The target was small ribosomal subunit protein uS5: MEKYNREEFEEVIVDIGRVTKVVKGGRRFRFTALVVVGNRNGLVGFGYGKAKEVPDAMRKAIDDAFKNIIHVKIKGTTIPHDVEVKYNASRMLLRPASEGTGVIAGGSARPIIELAGIKDILTKSLGSNNSANVVRATIKALSLLKS

The starting design was a 94-residue minibinder: MSEEERKREERRLVRKYMMMLAPVFKYDMEHSDIDKFYAEFINGIVTIVFREQKGKKVEIKEEYRLNLDEFVELAKRKSAEERRLVREERRRRQ

Folding the sequences together gives this model.
Amino acid sequence: MEKYNREEFEEVIVDIGRVTKVVKGGRRFRFTALVVVGNRNGLVGFGYGKAKEVPDAMRKAIDDAFKNIIHVKIKGTTIPHDVEVKYNASRMLLRPASEGTGVIAGGSARPIIELAGIKDILTKSLGSNNSANVVRATIKALSLLKS
Amino acid sequence: MSEEERKREERRLVRKYMMMLAPVFKYDMEHSDIDKFYAEFINGIVTIVFREQKGKKVEIKEEYRLNLDEFVELAKRKSAEERRLVREERRRRQ
Repeated sequence: MEKYNREEFEEVIVDIGRVTKVVKGGRRFRFTALVVVGNRNGLVGFGYGKAKEVPDAMRKAIDDAFKNIIHVKIKGTTIPHDVEVKYNASRMLLRPASEGTGVIAGGSARPIIELAGIKDILTKSLGSNNSANVVRATIKALSLLKS
Repeated sequence: MSEEERKREERRLVRKYMMMLAPVFKYDMEHSDIDKFYAEFINGIVTIVFREQKGKKVEIKEEYRLNLDEFVELAKRKSAEERRLVREERRRRQ
């Protein structure tokens, strides 16, 4: 049974790419998709899909994202406290911000924060700028927030 | 139409035309140095980036920031161009 009404969620495709599979006689490609979903009200998820065709990779990524929804503890328009996490070579620092600051975030982190419904936050991405690692670090950081 | 219904329809259309672009992504990845694609639809704007990843370096090959109507037209244009190029390749083999 589907836990979430997907019509209430927005979706962002963070990346569509490919991976090479070496097979007998040459190379074959599989396509990859990285997707973020969120309702702008504390629910956000990240998903990854791989398939022979792009549409299938996207569907798998969306399905995966809805299996991995987190509940983000939001305090007013911001987050309750500082958090810093590492995921692979990426590091992500999140800090509360006063009303009116806006979302201060780099490219791959911004969709996650916006779709979570945070309106004011300071973020800093340190280390690797790989999109998947940045997204995973951001999701991990948000999951550690406590009221 | 309510604002929520309009937003759902917009997301549906973006998804539909993004799927129309799937053959274009495949063609570009097979016939050029483009090997990564980024897309988002936030606040009524579709952002699409066609990229090449060479090690740690990323090179943007094309970047578009489009309202929904412009995105639909881009998707149709690129899809039509892809179909034309595939047809030409098949003719040369005959």

The site on the target centred on a strand running from Glu10 to Arg18, preceded by a charged helical segment, Arg6 to Glu8. It also took in Phe31 on another strand, Glu53 in a loop, and a helix bearing Val54, Pro55, Met58 and Arg59.

Nothing was measured in the laboratory; all structures and outcomes were computed predictions. Each design was made from, and compared with, the best one so far, called the baseline.

The first design carried F37D in the binder's first strand. The starting binder could not be placed reliably on the target, so the partners of its Phe37 were unknown. Compared with the baseline, this design showed a predicted loss of affinity. Its placement was also uncertain, but aspartate is charged and poorly suited to strands, and either property may have counted against it.

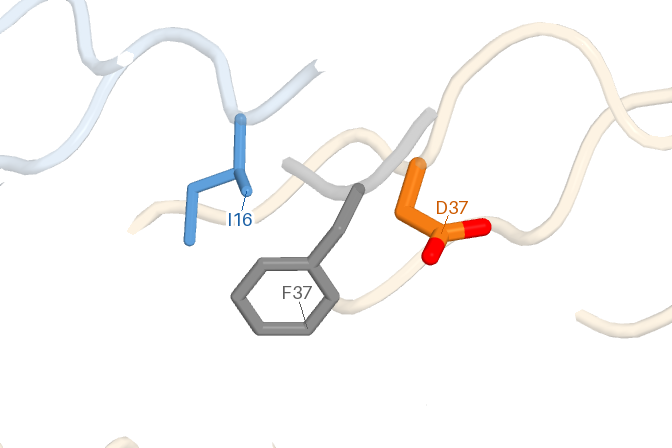
Close-up of F37D, with the old side chain in gray, the new one in orange and target Ile16 in blue. These views use one predicted model apiece and draw its polar contacts as dashes; the description keeps to bonds found in a majority of the models.

The next design combined E30M in the binder's first helix with F37N, neither original residue having known contacts. With both swaps, the complex was expected to be less stable. No dependable pose emerged, and the two effects could not be separated, although asparagine shares aspartate's polarity and low preference for strands.

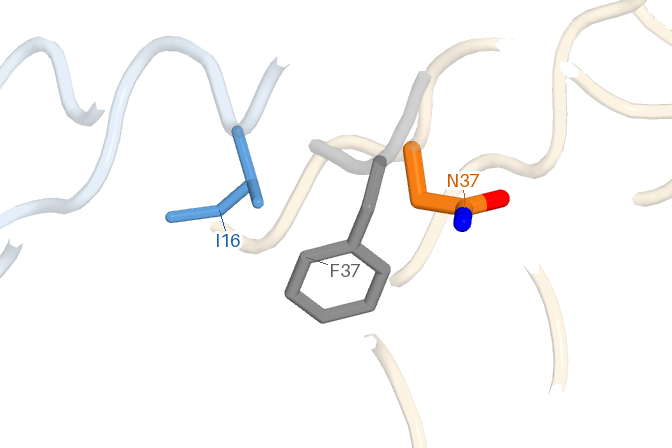
Close-up of F37N with target Ile16.

F25Y added a hydroxyl to binder Phe25, a first-helix residue whose surroundings on the target were undefined. The change was predicted to be neutral for binding. The pose stayed unresolved, and the position appeared to accept either aromatic ring.

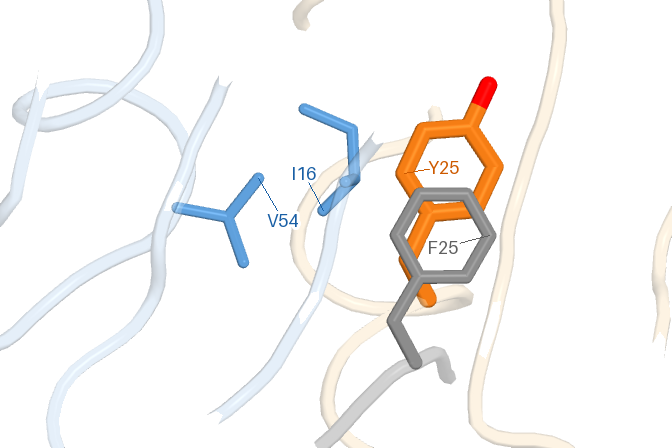
Close-up of F25Y with target Ile16 and Val54.

R8H replaced binder Arg8, early in the same helix and likewise without assigned partners. The binder carrying it showed about the same computed affinity as the baseline. No contacts could be assigned to His8 either, but the result suggested that a long, positive side chain was dispensable here.

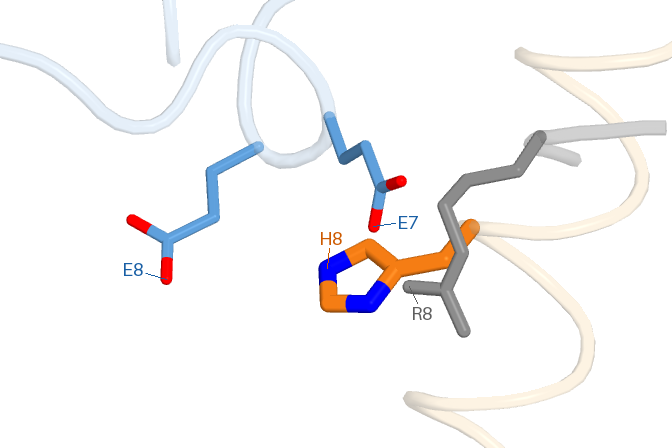
Close-up of R8H with target Glu7 and Glu8.

A22R put a large, charged side chain in place of Ala22 in the binder's first helix, where contacts were still unknown. With this swap, the modelled complex was less stable. Arginine's charge or reach may have been unwelcome, though there was no trustworthy pose against which to check this.

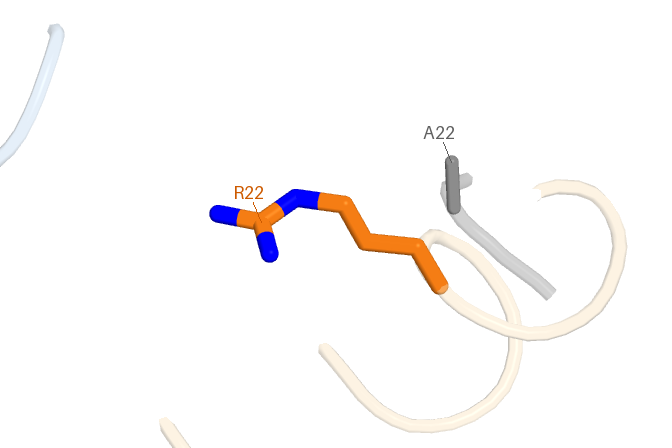
Close-up of A22R, with the old binder laid onto the new pose and no target residue near enough to draw.

M18A trimmed binder Met18, one helical turn earlier and also lacking known partners, to a methyl side chain. The change was predicted to hurt binding. The binder's position remained uncertain. Since alanine suits helices well, lost nonpolar surface seemed a likelier cause than a disturbed helix.

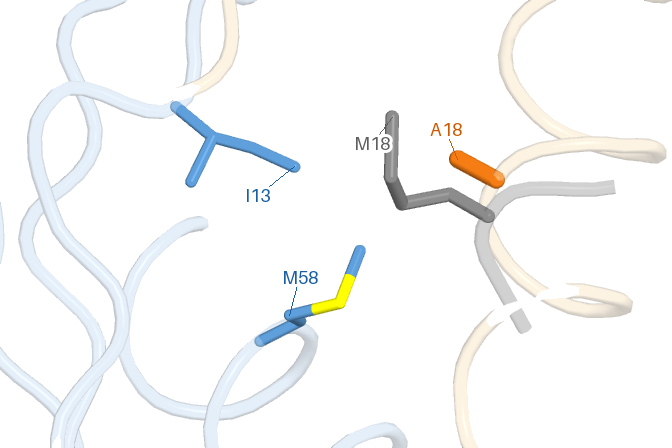
Close-up of M18A with target Ile13 and Met58.

E40Y exchanged an acid for an aromatic ring in the binder's first strand, where Glu40 had no established contacts. Relative to the baseline, predicted affinity was essentially unchanged. The design again lacked a reliable pose, but the similar showing of such different residues implied that neither the charge nor the ring was decisive.

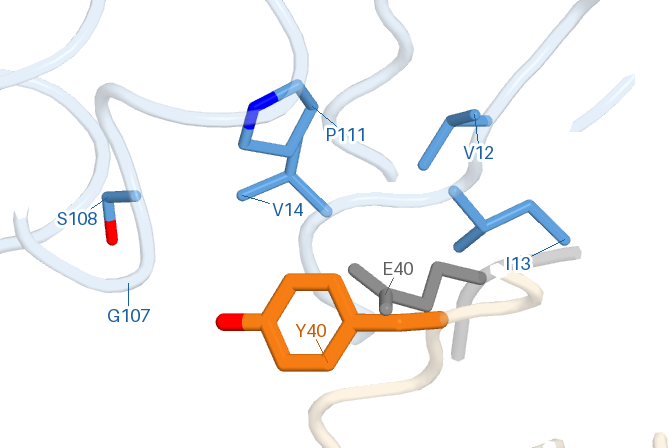
Close-up of E40Y with target Val12, Ile13, Val14, Gly107, Ser108 and Pro111.

R51H altered the binder's second strand, at an arginine whose partners could not be identified. Once the binder acquired this swap, the complex was expected to be less stable. Histidine is shorter and mostly uncharged, but without a credible pose the loss went unexplained.

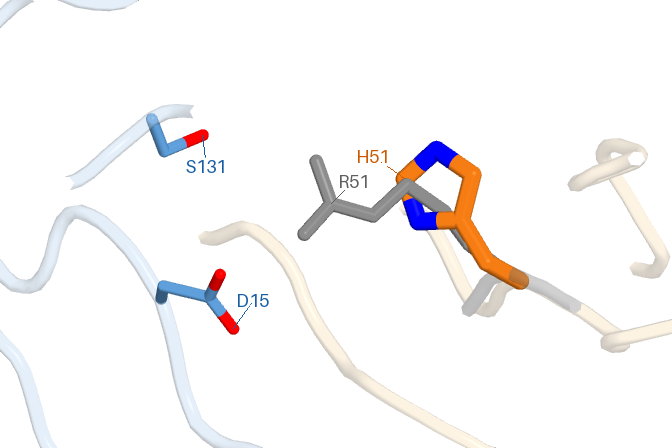
Close-up of R51H with target Asp15 and Ser131.

Another design paired M18R with E40D, revisiting binder Met18 and Glu40, whose contacts remained undefined. Together the changes were predicted to hurt binding, so the starting design remained the baseline. The pose was unresolved and neither swap was isolated. A need for nonpolar character at position 18 would fit both this result and M18A, although aspartate in the strand could also have contributed.

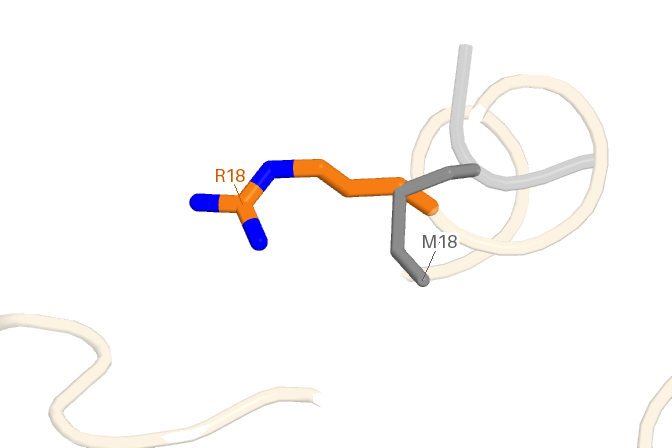
Close-up of M18R, with the old binder superposed on the new pose and no target residue close enough to show.

K26Q replaced binder Lys26, a first-helix residue with no assignable contacts, with a neutral amide. Compared with the baseline, the binder carrying it showed a large gain in predicted affinity, and it became the new baseline. The complex now had a well-defined pose. Binder Gln26 lay against target Phe31, Glu53 and Val54 and formed a hydrogen bond to the backbone of Val54. Glutamine probably suited this partly nonpolar spot because it could satisfy a backbone group without the cost of burying a charge.

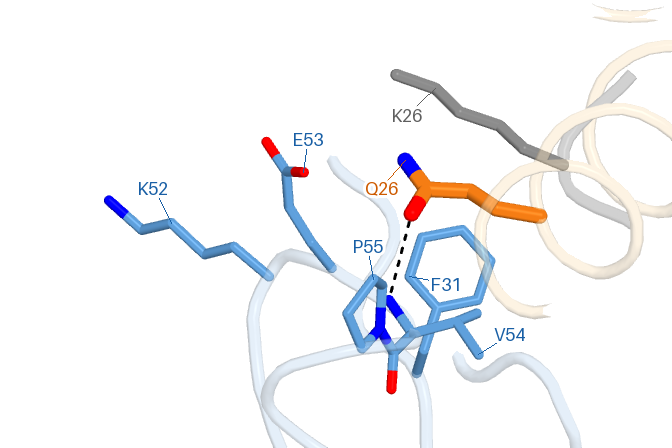
Close-up of K26Q with target Phe31, Lys52, Glu53, Val54 and Pro55.

With Gln26 carried forward, M18V and A22L were made together. Binder Met18 had rested on target Ile13, and binder Ala22 on target Pro55 and Met58. The resulting complex was predicted to be about as stable as before, and the swaps were not kept. Val18 only grazed Ile13, whereas Leu22 reached target Val54 as well as Pro55 and Met58. Elsewhere, binder Asp35 gained a backbone hydrogen bond with target Arg18, while some helix contacts were lost, including that of binder Met19 with Pro55. Both positions may tolerate other nonpolar residues, or a gain at one may have offset a loss at the other.

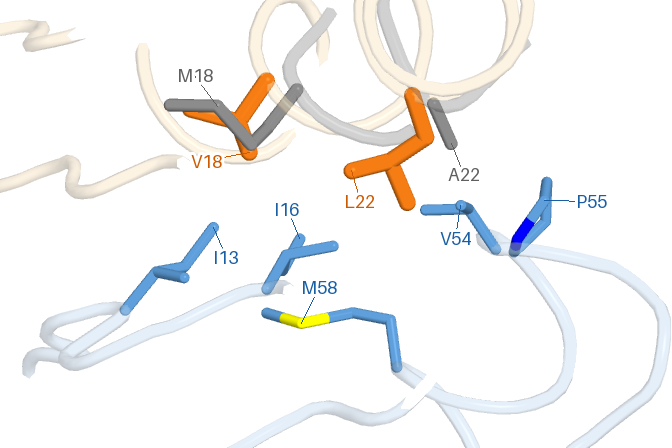
Close-up of M18V and A22L with target Ile13, Ile16, Val54, Pro55 and Met58.

R8N removed binder Arg8, which had touched target Glu7 and Glu8 and formed a salt bridge with the latter. The change was computed to be neutral for binding, leaving the baseline in place. Asn8 retained only the contact with Glu7, and binder Arg11 gained a salt bridge with target Glu10. The new pairing may have compensated, but together with R8H the result suggested that the bridge from position 8 was worth little.

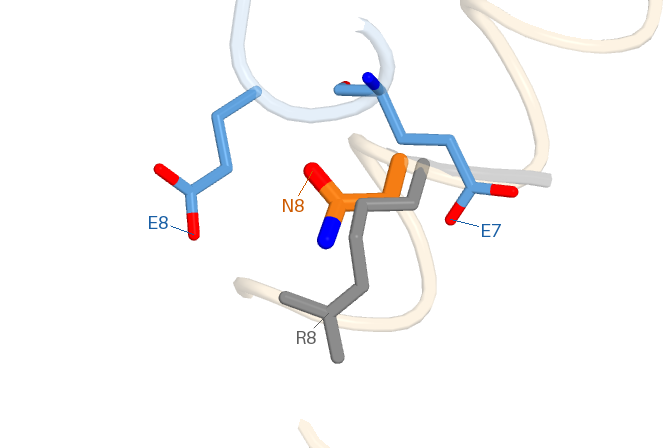
Close-up of R8N with target Glu7 and Glu8.

R15D reversed the charge of binder Arg15 in the first helix. This arginine had hydrogen-bonded to the backbone of target Arg6 and Phe9 and lain against target Glu11 in a salt bridge. Against the baseline, the design showed a loss of predicted affinity. Asp15 still touched Glu11 and bonded to its backbone, but the pose shifted. New salt bridges, from binder Glu4 to target Lys119 and from binder Arg11 to target Glu114, accompanied the loss of earlier contacts made by binder Arg8, Arg11 and Met19. A short acid presumably could neither replace arginine's hydrogen bond donors nor complement this acidic stretch of the target.

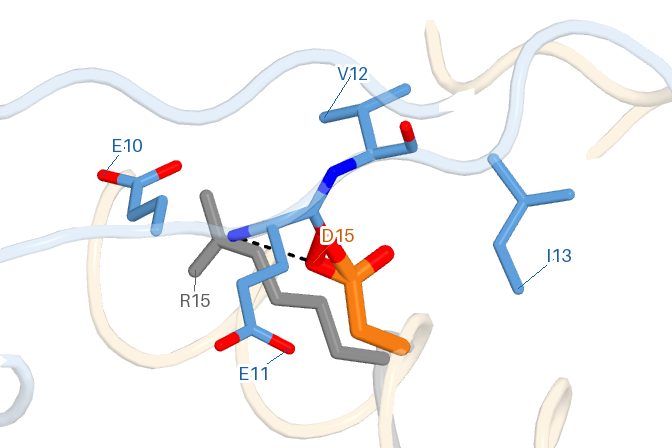
Close-up of R15D, with the old binder laid onto the new pose, showing target Glu10, Glu11, Val12 and Ile13.

K36I and F37V changed neighbouring residues in the binder's first strand. Lys36 had formed a salt bridge with target Asp15, while Phe37 had leaned on target Ile16 and paired with it backbone to backbone. With both swaps, the complex was predicted to be more stable, and this design became the baseline. Ile36 contacted Asp15 without the charge pairing, and Val37 kept only the backbone hydrogen bond. Elsewhere, binder Gln26 gained a hydrogen bond to target Glu53, binder Met29 reached target Ile16, and binder Asp35 formed a salt bridge with target Arg18. Isoleucine and valine are β-branched and favor strands, so they may have steadied the pairing, and the smaller Val37 may have made room for Met29. Neither swap could be credited alone.

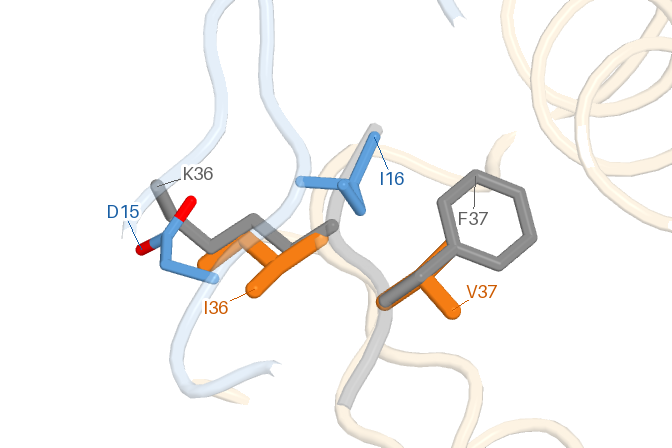
Close-up of K36I and F37V with target Asp15 and Ile16.

I36R then returned a positive charge to binder position 36, where isoleucine had touched target Asp15. The change was predicted to be neutral for binding, and Ile36 was retained. Arg36 formed a salt bridge with Asp15, as did binder Arg51, and also contacted target Gly17. Binder Asp35 traded its salt bridge with target Arg18 for a backbone hydrogen bond, and binder Met29 lost touch with target Ile16. These gains and losses appeared to cancel, suggesting that the position required neither branching nor charge.

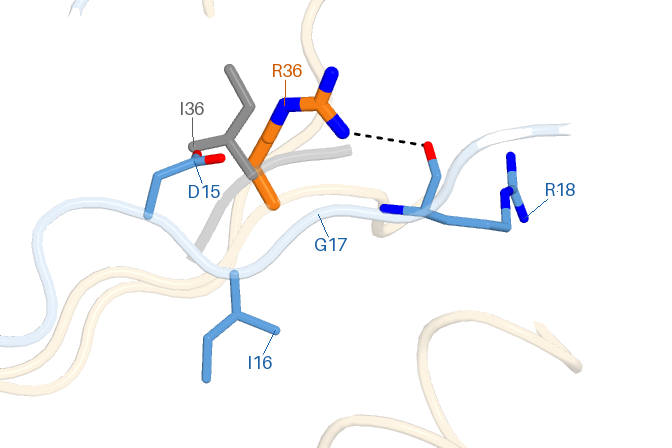
Close-up of I36R with target Asp15, Ile16, Gly17 and Arg18.

M29Y and A39W introduced large aromatic residues into the binder's first helix and first strand, respectively. Met29 had nestled among target Ile16, Gly17, Arg18 and Phe31, with a hydrogen bond from its backbone to Arg18. Ala39 had touched target Ile13 and paired with its backbone. Compared with the baseline, this binder showed a large loss of predicted affinity. Both new residues preserved most of those contacts, Tyr29 added a hydrogen bond to the backbone of Ile16, and binder Met18 reached target Met58. However, binder Gln26 lost its hydrogen bond to target Glu53, and binder Pro23 and Glu30 parted from target Pro55 and Phe31, respectively. The added bulk may have pried this part of the helix from its seat, though the responsible swap could not be identified.

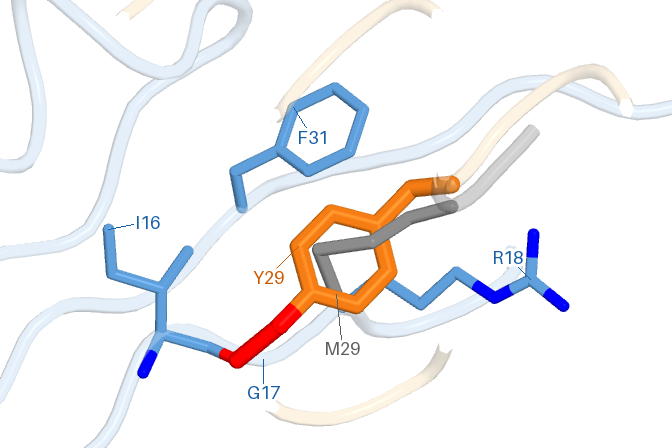
Close-up of M29Y with target Ile16, Gly17, Arg18 and Phe31.

The best design overall carried K26Q, K36I and F37V, and was predicted to bind far better than the start, with a confidently modelled interface: MSEEERKREERRLVRKYMMMLAPVFQYDMEHSDIDIVYAEFINGIVTIVFREQKGKKVEIKEEYRLNLDEFVELAKRKSAEERRLVREERRRRQ

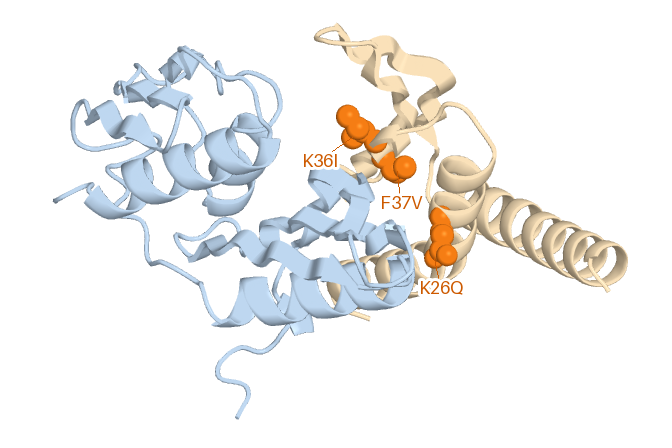
The whole final complex, with the target in pale blue, the binder in pale orange and the side chains changed by K26Q, K36I and F37V as orange spheres.

Overall, the predictions favored a binder that laid a helix across the target's nonpolar patch and paired a strand with the backbone of target Ile13 and Ile16. On the helix, the clearest preference was for glutamine over lysine at position 26, where the neutral amide bonded to target Glu53 and Val54 beside Phe31. Arginine was favored at binder position 15, facing target Glu11 and nearby backbone groups. Nonpolar side chains at binder positions 18, 19, 22 and 29 covered target Ile13, Ile16, Phe31, Val54, Pro55 and Met58, although position 19 was never varied. On the binder's strand, the best arrangement had valine at 37, isoleucine or arginine at 36 and alanine at 39.

Binder position 8 tolerated losing its charge, and positions 25 and 40 accepted tyrosine, though only in designs with uncertain poses. The predictions disfavored aspartate at binder positions 15 and 37, alanine at 18, arginine at 22, histidine at 51, and bulky aromatic residues placed together at 29 and 39.